# Nanobody substitutions at an acylphosphatase interface

The target is an acylphosphatase from the Terrabacteria group, a small enzyme that hydrolyses acyl phosphates. The site covers the end of one helix, the start of another, their adjoining loops and a strand near the C-terminus.

Target sequence: MRRARVLVAGRVQGVGFRAATRERALALGLTGRVANRPDGRVVAEVQGPEAAVAAFLAWVRTGPPWARVERVEAEDLPPDPAETRFEIRPFPWGGAS

Starting nanobody (VHH): DVQLVESGGGLVQAGGSLGLSCAASGTLSKYHLWGWYRQAPGKQREMVATSTSLGVTDYADSAKGRFTISRDNAKNTVYLQMNSLKPEDTAVYYCNYRGIGSDTPSKDYWGQGTQVTVSS

The predicted pose of the binder on its target:
């Protein structure tokens, strides 16, 4: 079980990025969430089998056809065993600091 | 509403091979995660191999290089080919099917388990 957070910069909002992220994550058996940030970036957290998380992180460097991904920042997080789905959610997520 | 039927377990000499299969029936999810897990006496159940809807596979370190997970989507069946078996591989092997949901929680289904015994 691996959990990763990714921040995606470029032309990534208004191009179907969040929907594509959900579809990719579901196909890879991942739980997590995705949102647009006010600064124009997309943030996602994905969780599941180690190879599936790695495959997601590789895909996000390209994203959907209409996106132009310029930079990807990734970091590992502690797993959340209570998480059972993948959601498109508004940012910020619960106001956590 | 998903039923899993495992087969292929048995007794084998160390160094030998076995193939396990698990057929799913019922209402299957578009997105899913197949898994093979095992539980030896006195131990916790552990992941052996997983396969995503896109065919991305993952293996426990103890299984890498010796075991192969594969699938036949037309038959809704997952396989575990186990080669170079060791006494340490002796366990009950369980098939897992996790239906992946977006609007609903993911749900796990488990097979009844099949015994694999590796003698020295």
């Amino acid at each position: 079980m691996r959990r990763a957070r990714v921040l995606v910069a470029g032309r990534v909002q208004g191009v179907g990025f969040r929907a594509a992220t959900r579809e990719r994550a579901l196909a890879l058996g991942l739980t997590g969430r995705v949102a647009n940030r006010p600064d124009g970036r997309v943030v996602a957290e994905v969780q599941g089998p180690e190879a599936a998380v790695a495959a997601f992180l590789a895909w996000v460097r390209t994203g959907p056809p209409w996106a132009r991904v310029e930079r990807v920042e990734a970091e590992d997080l502690p797993p959340d065993p209570a998480e059972t789905r993948f959601e498109i959610r508004p940012f910020p997520w619960g106001g956590a600091s | 509403d998903v039923q899993l039927v495992e087969s292929g377990g048995g007794l084998v000499q160390a160094g030998g091979s076995l193939g396990l299969s698990c057929a799913a029936s019922g209402t299957l999810s578009k997105y899913h995660l197949w898994g093979w897990y095992r539980q030896a006496p006195g131990k916790q159940r552990e992941m052996v191999a997983t396969s995503t809807s896109l065919g991305v596979t993952d293996y426990a370190d103890s299984a890498k290089g010796r075991f192969t997970i594969s699938r036949d989507n037309a038959k809704n069946t997952v396989y575990l080919q186990m080669n170079s078996l060791k006494p340490e591989d002796t366990a009950v092997y369980y098939c897992n099917y996790r239906g992946i949901g977006s609007d609903t929680p993911s749900k796990d289904y488990w097979g009844q388990g099949t015994q694999v015994t590796v003698s020295s």

All structures and binding changes here come from computer prediction, and none is a laboratory measurement. Numbering runs sequentially along each chain and follows no antibody scheme. Target residues are labelled as such, and all others belong to the binder.

In the starting model, CDR1 and CDR2 lie across target Glu23 to Leu28 and the nearby stretch beginning at target Pro49. CDR3 reaches target Arg22, Leu26, Gly29 and Thr84 to Phe86. Each variant is made from, and compared with, the parent sequence, meaning the best design so far.

1. The substitutions p.Thr52Met/p.Leu54Trp/p.Asp58His all fall in CDR2. Thr52 touches target Leu28, Leu54 rests on target Arg24, Ala27 and Leu28, and Asp58 hydrogen-bonds to the backbone of target Glu50 and Ala51. This variant is expected to show much weaker binding than the parent sequence. No reliable bound arrangement emerges. Added bulk may crowd the interface, but the individual effects cannot be separated.

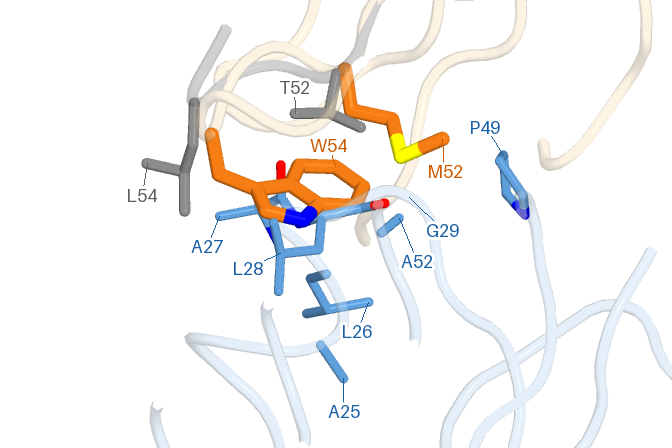
Substitutions p.Thr52Met/p.Leu54Trp are laid onto the parent's pose near target Ala27 and Leu28, with old side chains gray, new ones orange and target residues blue. Only one of the repeated predictions is pictured each time, with dashes for its possible hydrogen bonds; the discussion ignores those that don't recur across predictions.

2. In CDR3, p.Pro105Ile replaces a proline that only grazes target Thr84. The predicted outcome for binding is a decline. Ile105 lies against target Arg85, while Ser102 loses contact with target Leu26. Proline restricts the backbone, so its value may lie in shaping the loop.

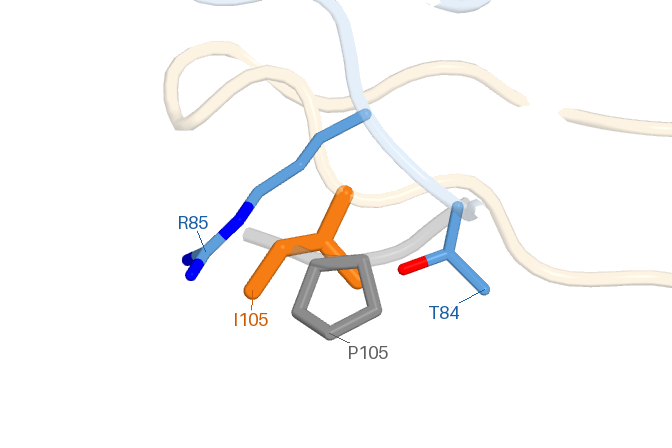
Substitution p.Pro105Ile is shown beside target Thr84 and Arg85.

3. Next is p.Tyr31Glu/p.Thr57Arg/p.Asp58Pro. Tyr31, in CDR1, hydrogen-bonds to target Glu23 and covers target Leu26 and Ala27. Thr57 brushes target Ala51, whose backbone Asp58 engages. With these substitutions, the binder is predicted to bind far worse. Its placement is uncertain, though glutamate could repel target Glu23, and proline cannot reproduce the aspartate's hydrogen bonds.

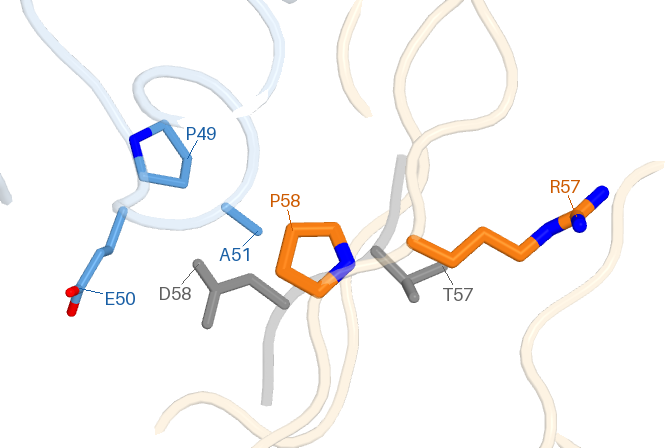
Substitutions p.Thr57Arg/p.Asp58Pro appear with target Pro49, Glu50 and Ala51.

4. The substitution p.Gly101Leu adds a side chain where CDR3 skims target Leu26, Thr84, Arg85 and Phe86. Computed affinity stands far below that of the parent sequence. There is no dependable complex to inspect. The loop may need glycine's small size or its freedom to adopt unusual backbone angles.

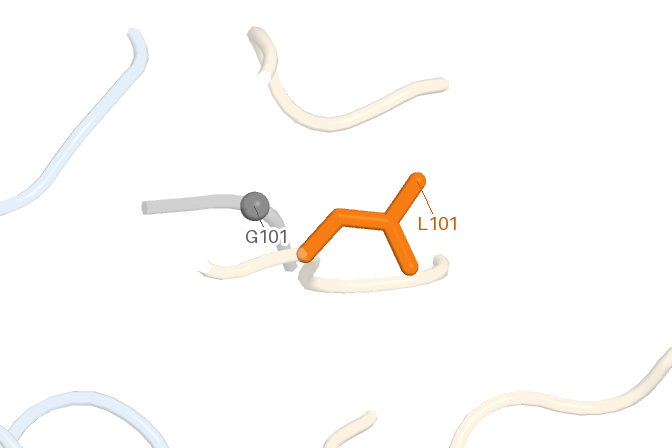
Substitution p.Gly101Leu is shown with no target residue near enough to draw.

5. One position along, p.Ser102Tyr replaces a serine that touches target Leu26 and hydrogen-bonds to target Arg22 and the backbone of target Phe86. After this substitution, predicted affinity is higher. Tyr102 gives up those bonds but lies along target Arg22, Glu23 and Leu26 and hydrogen-bonds to the glutamate. Asp103 also gains a salt bridge with target Arg22. Broader coverage of the helix and the new charge pair probably explain the gain, and this variant becomes the parent sequence.

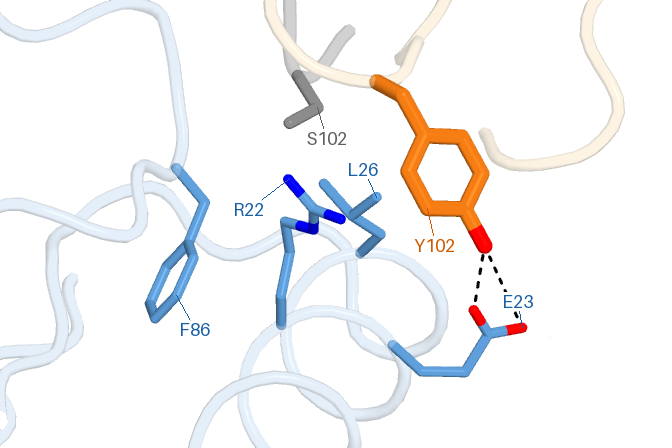
Substitution p.Ser102Tyr appears among target Arg22, Glu23, Leu26 and Phe86.

6. The set p.Leu54Phe/p.Pro105Arg/p.Ser106Asn alters CDR2 and CDR3. Leu54 sits on the helix around target Ala27, Pro105 now rests against target Arg85, and Ser106 hydrogen-bonds to the backbone of target Thr84. The variant is expected to show far weaker binding than the parent sequence. It cannot be placed with confidence. Losing the proline may contribute, as in variant 2.

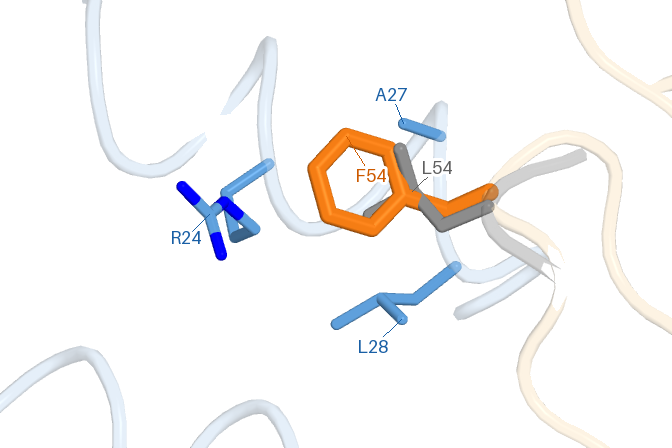
Substitution p.Leu54Phe is shown with target Arg24, Ala27 and Leu28.

7. With p.Tyr31Gly/p.Thr52Ile/p.Leu54Ile, all the changes face one helix. Tyr31 meets target Glu23, Leu26 and Ala27, while Thr52 and Leu54 share target Leu28. The modelled outcome for binding is a steep decline. The interface is left unresolved. Removing the tyrosine ring plausibly costs contact area, although either isoleucine could also fit poorly.

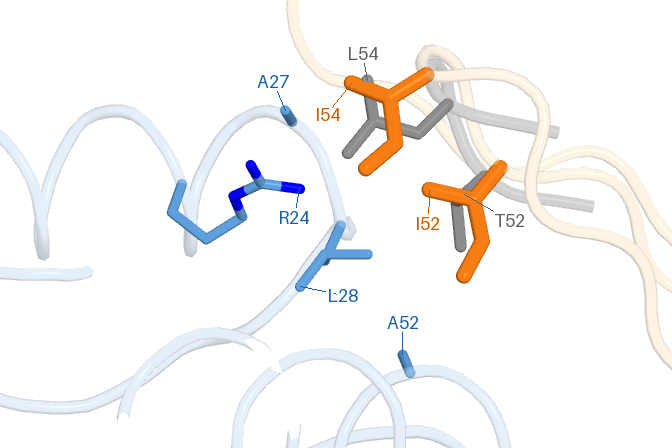
Substitutions p.Thr52Ile/p.Leu54Ile appear near target Arg24, Ala27, Leu28 and Ala52.

8. The single substitution p.Thr52Asn changes the threonine resting against target Leu28. If it is made, the binder is predicted to bind worse. Asn52 keeps that contact and adds a hydrogen bond to the same residue's backbone, but Val56 loses contact with target Ala55. In this setting the new bond may not repay the cost of stripping water from an amide.

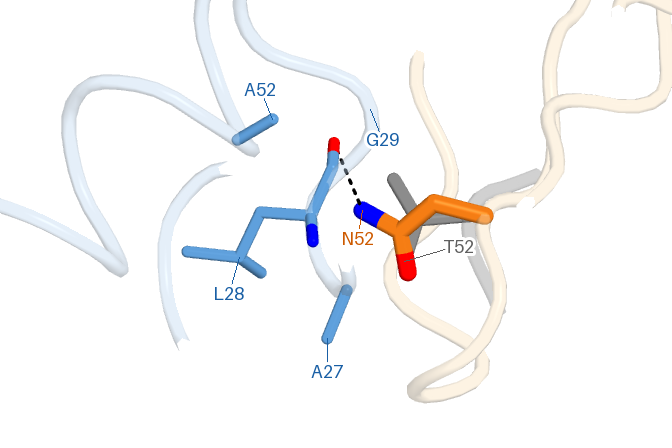
Substitution p.Thr52Asn is shown with target Ala27, Leu28, Gly29 and Ala52.

9. In CDR2, p.Ser53Thr adds a methyl group to a residue that touches target Ala27 and shares a backbone hydrogen bond with it. Predicted affinity stands about level with that of the parent sequence. Thr53 keeps both interactions, and Asp58 picks up a contact with target Glu50. A bond between backbones probably tolerates so small a side-chain change. The parent sequence keeps Ser53.

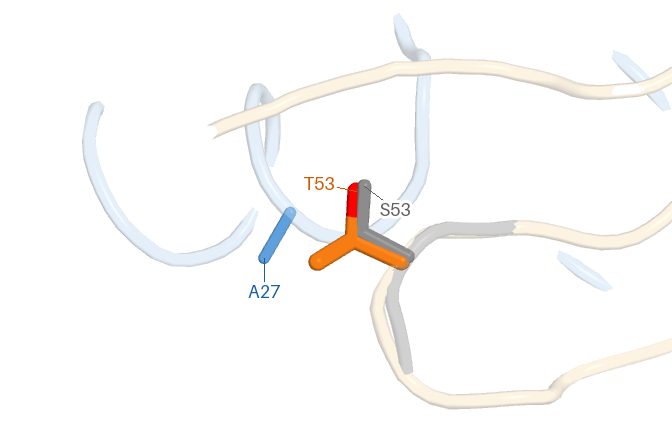
Substitution p.Ser53Thr appears next to target Ala27.

10. In CDR1, p.Leu33Gln replaces the leucine lying against target Pro49. After this substitution, computed affinity is much lower. The model finds no convincing placement. Glutamine is similar in size but polar, which suggests that a nonpolar side chain is needed to meet the proline ring or to support the binder's own loops.

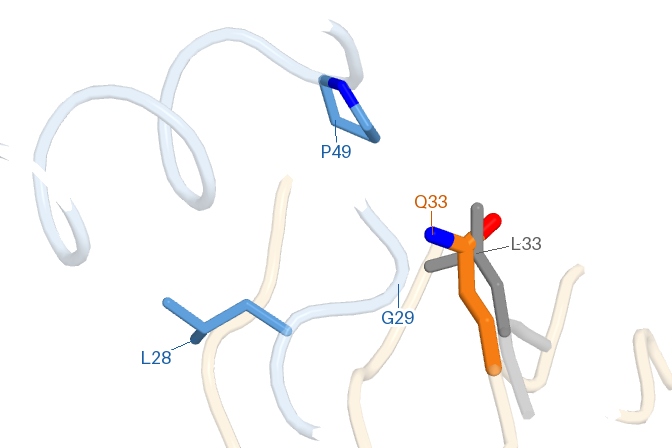
Substitution p.Leu33Gln is shown near target Leu28, Gly29 and Pro49.

11. The substitution p.Thr52Ala trims the side chain that touches target Leu28. This variant is expected to show weaker binding than the parent sequence. Ala52 still reaches that leucine, so the contacts do not explain the decline.

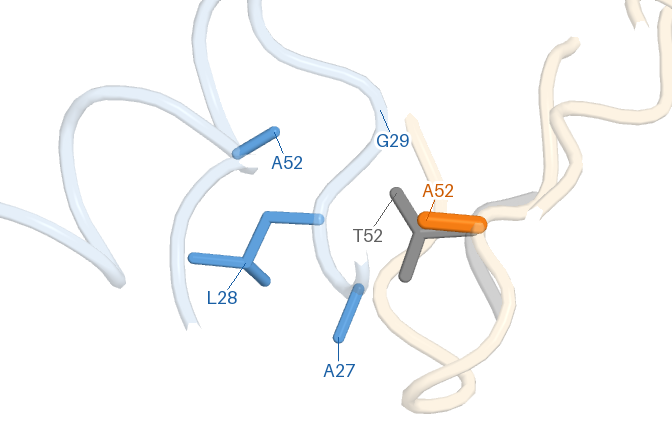
Substitution p.Thr52Ala appears with target Ala27, Leu28, Gly29 and Ala52.

12. The set p.Tyr31Phe/p.Leu33Asn/p.Thr50Pro changes the tyrosine bonded to target Glu23, the leucine against target Pro49 and a CDR2 threonine that just reaches the same proline. The predicted outcome for binding is a large decline. No trustworthy pose results. A polar residue at position 33 echoes variant 10, but the missing tyrosine hydroxyl or backbone strain from Pro50 could also matter.

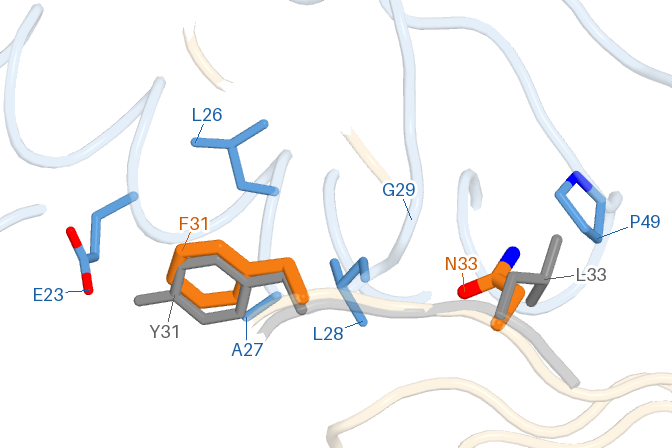
Substitutions p.Tyr31Phe/p.Leu33Asn are shown with target Glu23, Leu26 to Gly29 and Pro49.

13. The set p.Thr52Asn/p.Ser53Thr/p.Ile100Phe surrounds the end of the helix. Thr52 touches target Leu28, Ser53 touches target Ala27, and Ile100 in CDR3 covers target Leu26 and Gly29. With these substitutions, the binder is predicted to bind far better, and all three enter the parent sequence. Each new residue keeps its predecessor's partners, and Asn52 again bonds to the backbone of target Leu28 while Val56 leaves target Ala55. Further hydrogen bonds link Asp58 to the backbone of target Ala52, and Asp103 to that of target Phe86 and Ile88. Since Asn52 alone is unfavorable and Thr53 neutral, the phenylalanine may be seating the loops more closely. It is not tested alone, however, so the gain belongs to the combination.

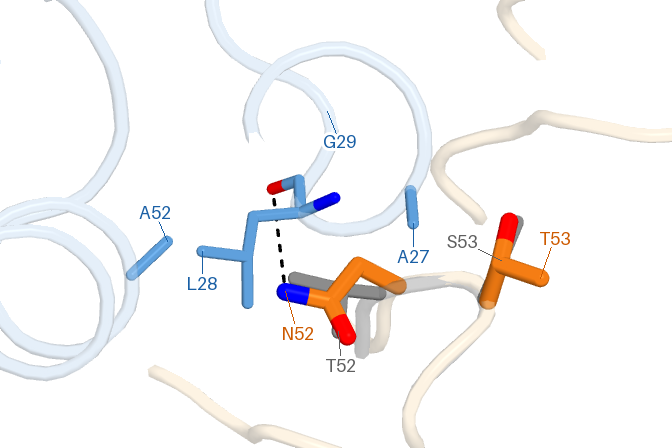
Substitutions p.Thr52Asn/p.Ser53Thr appear beside target Ala27, Leu28, Gly29 and Ala52.

14. The substitution p.Asp58Lys reverses the charge of a residue that nestles against target Pro49 to Ala51 and hydrogen-bonds to the backbone of target Glu50, Ala51 and Ala52. Modelled affinity stands far below that of the parent sequence. Lys58 merely grazes target Pro49, Leu33 loses that proline, and Val56 loses target Leu28. The first turn of a helix exposes backbone NH groups, which a carboxylate can cap and lysine cannot. Losing this cap is the likely cause.

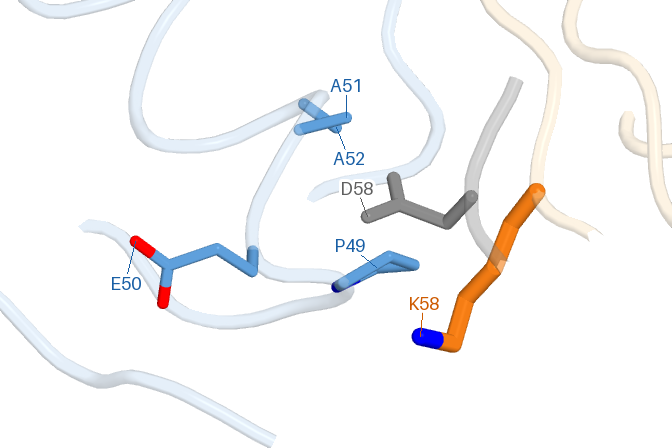
Substitution p.Asp58Lys is shown with target Pro49, Glu50, Ala51 and Ala52.

15. In CDR3, p.Pro105Tyr replaces the proline resting against target Arg85. After this substitution, predicted affinity is much lower. Tyr105 still meets the arginine, but Asp103 loses its hydrogen bonds to the backbone of target Phe86 and Ile88. As with isoleucine in variant 2, the losses fall elsewhere in the loop, suggesting that proline holds its neighbors in position.

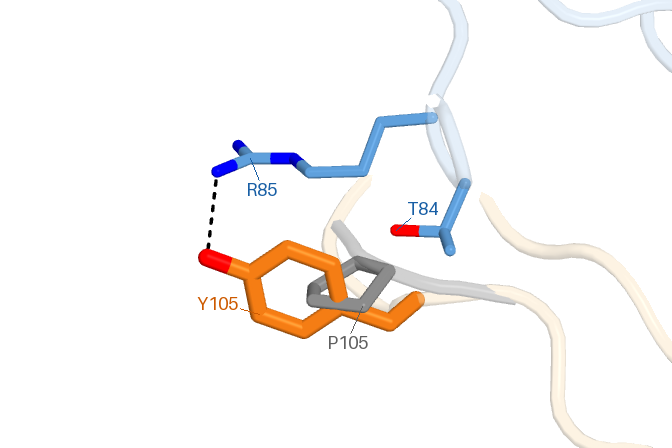
Substitution p.Pro105Tyr appears beside target Thr84 and Arg85.

16. Next is p.Thr53Ser/p.Leu54His/p.Ser106Leu. Thr53 contacts target Ala27, Leu54 covers target Arg24, Ala27 and Leu28, and Ser106 bonds to the backbone of target Thr84. The variant is expected to show much weaker binding than the parent sequence. Its bound position is unclear. Serine and threonine behave alike in variant 9, so suspicion falls on the more polar His54 or the lost hydroxyl at position 106.

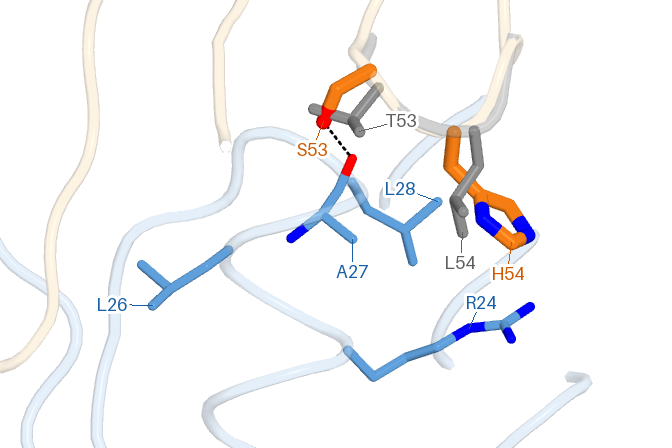
Substitutions p.Thr53Ser/p.Leu54His are shown near target Arg24, Leu26, Ala27 and Leu28.

17. The substitution p.Phe100Tyr adds a hydroxyl to the ring covering target Leu26 and Gly29. The computed outcome for binding is a decline. Tyr100 keeps both contacts and hydrogen-bonds to the backbone of target Gly29, but Tyr102 no longer lies snugly against target Glu23. Accommodating the hydroxyl may shift the loop at a cost greater than the new bond returns.

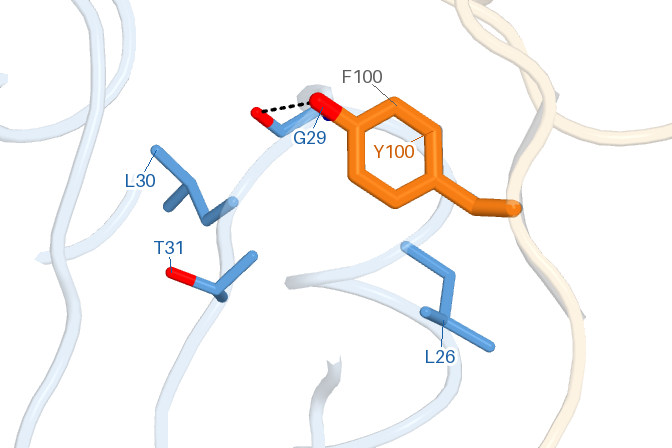
Substitution p.Phe100Tyr appears with target Leu26, Gly29, Leu30 and Thr31.

18. The set p.Thr53Val/p.Asp58Asn/p.Asp103Trp changes the threonine on target Ala27 and two aspartates. Asp58 caps the helix at target Glu50 to Ala52, while Asp103 pairs with target Arg22 and hydrogen-bonds to target Arg85, Phe86 and Ile88. If these substitutions are made, the binder is predicted to bind far worse. No reliable complex is obtained. Tryptophan cannot form the salt bridge and asparagine is probably a poorer cap, but neither effect is isolated.

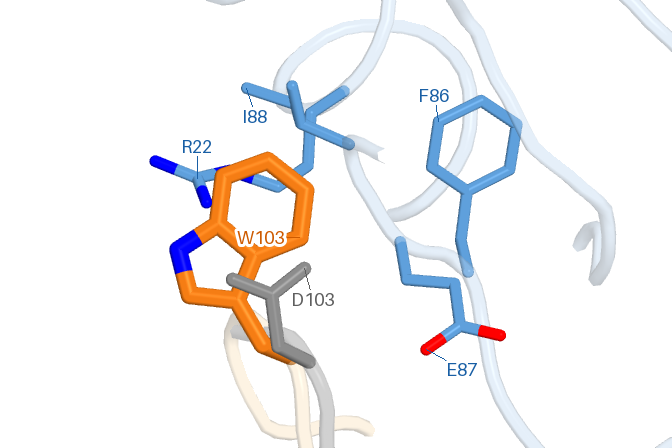
Substitution p.Asp103Trp is laid onto the parent's pose near target Arg22, Phe86, Glu87 and Ile88.

19. The set p.Tyr31Ala/p.Thr53Ile/p.Asp58Tyr involves both target helices. Tyr31 contacts target Glu23, Leu26 and Ala27, Thr53 shares that alanine, and Asp58 engages target Pro49 to Ala52. Predicted affinity stands far below that of the parent sequence. The pose is too uncertain to interpret, though losing the aspartate cap would fit variant 14, and the other substitutions may add to it.

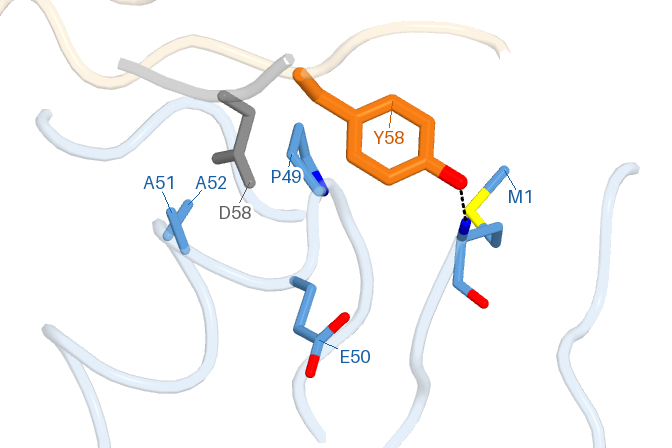
Substitution p.Asp58Tyr is shown with target Met1 and Pro49 to Ala52.

The best design overall is variant 13, which carries p.Thr52Asn/p.Ser53Thr/p.Ile100Phe/p.Ser102Tyr relative to the start. It is predicted to bind far better than the starting nanobody, and its interface is modelled with confidence.

Final sequence: DVQLVESGGGLVQAGGSLGLSCAASGTLSKYHLWGWYRQAPGKQREMVATSNTLGVTDYADSAKGRFTISRDNAKNTVYLQMNSLKPEDTAVYYCNYRGFGYDTPSKDYWGQGTQVTVSS

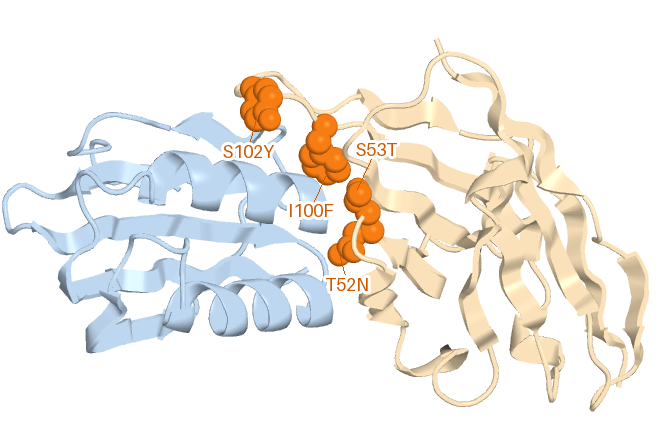
The final complex shows the target in pale blue, the binder in pale orange and side chains that differ from the start as orange spheres.

The predictions favor a binder that covers target Arg22 to Gly29 with aromatic and nonpolar side chains. Tyr102 does better than serine along the helix, and phenylalanine does better than tyrosine at position 100. Tyr31 and Leu54 complete this cover, although they are only changed alongside other residues. Position 53 accepts serine or threonine, while Asn52 is favored only in company with Thr53 and Phe100.

On either side, the predictions favor polar groups that meet exposed target backbone. Asp58 caps the helix at target Glu50 to Ala52, with nonpolar Leu33 against target Pro49 beside it. Asp103 and Ser106 follow target Thr84 to Ile88, and Asp103 also pairs with target Arg22, in a loop apparently shaped by Gly101 and Pro105. The changes to avoid are a positive charge at position 58, a polar residue at 33, bulk at 101 and replacement of Pro105. An added hydrogen bond is not enough to improve predicted binding, so each substitution is best judged together with what its neighbors gain or lose.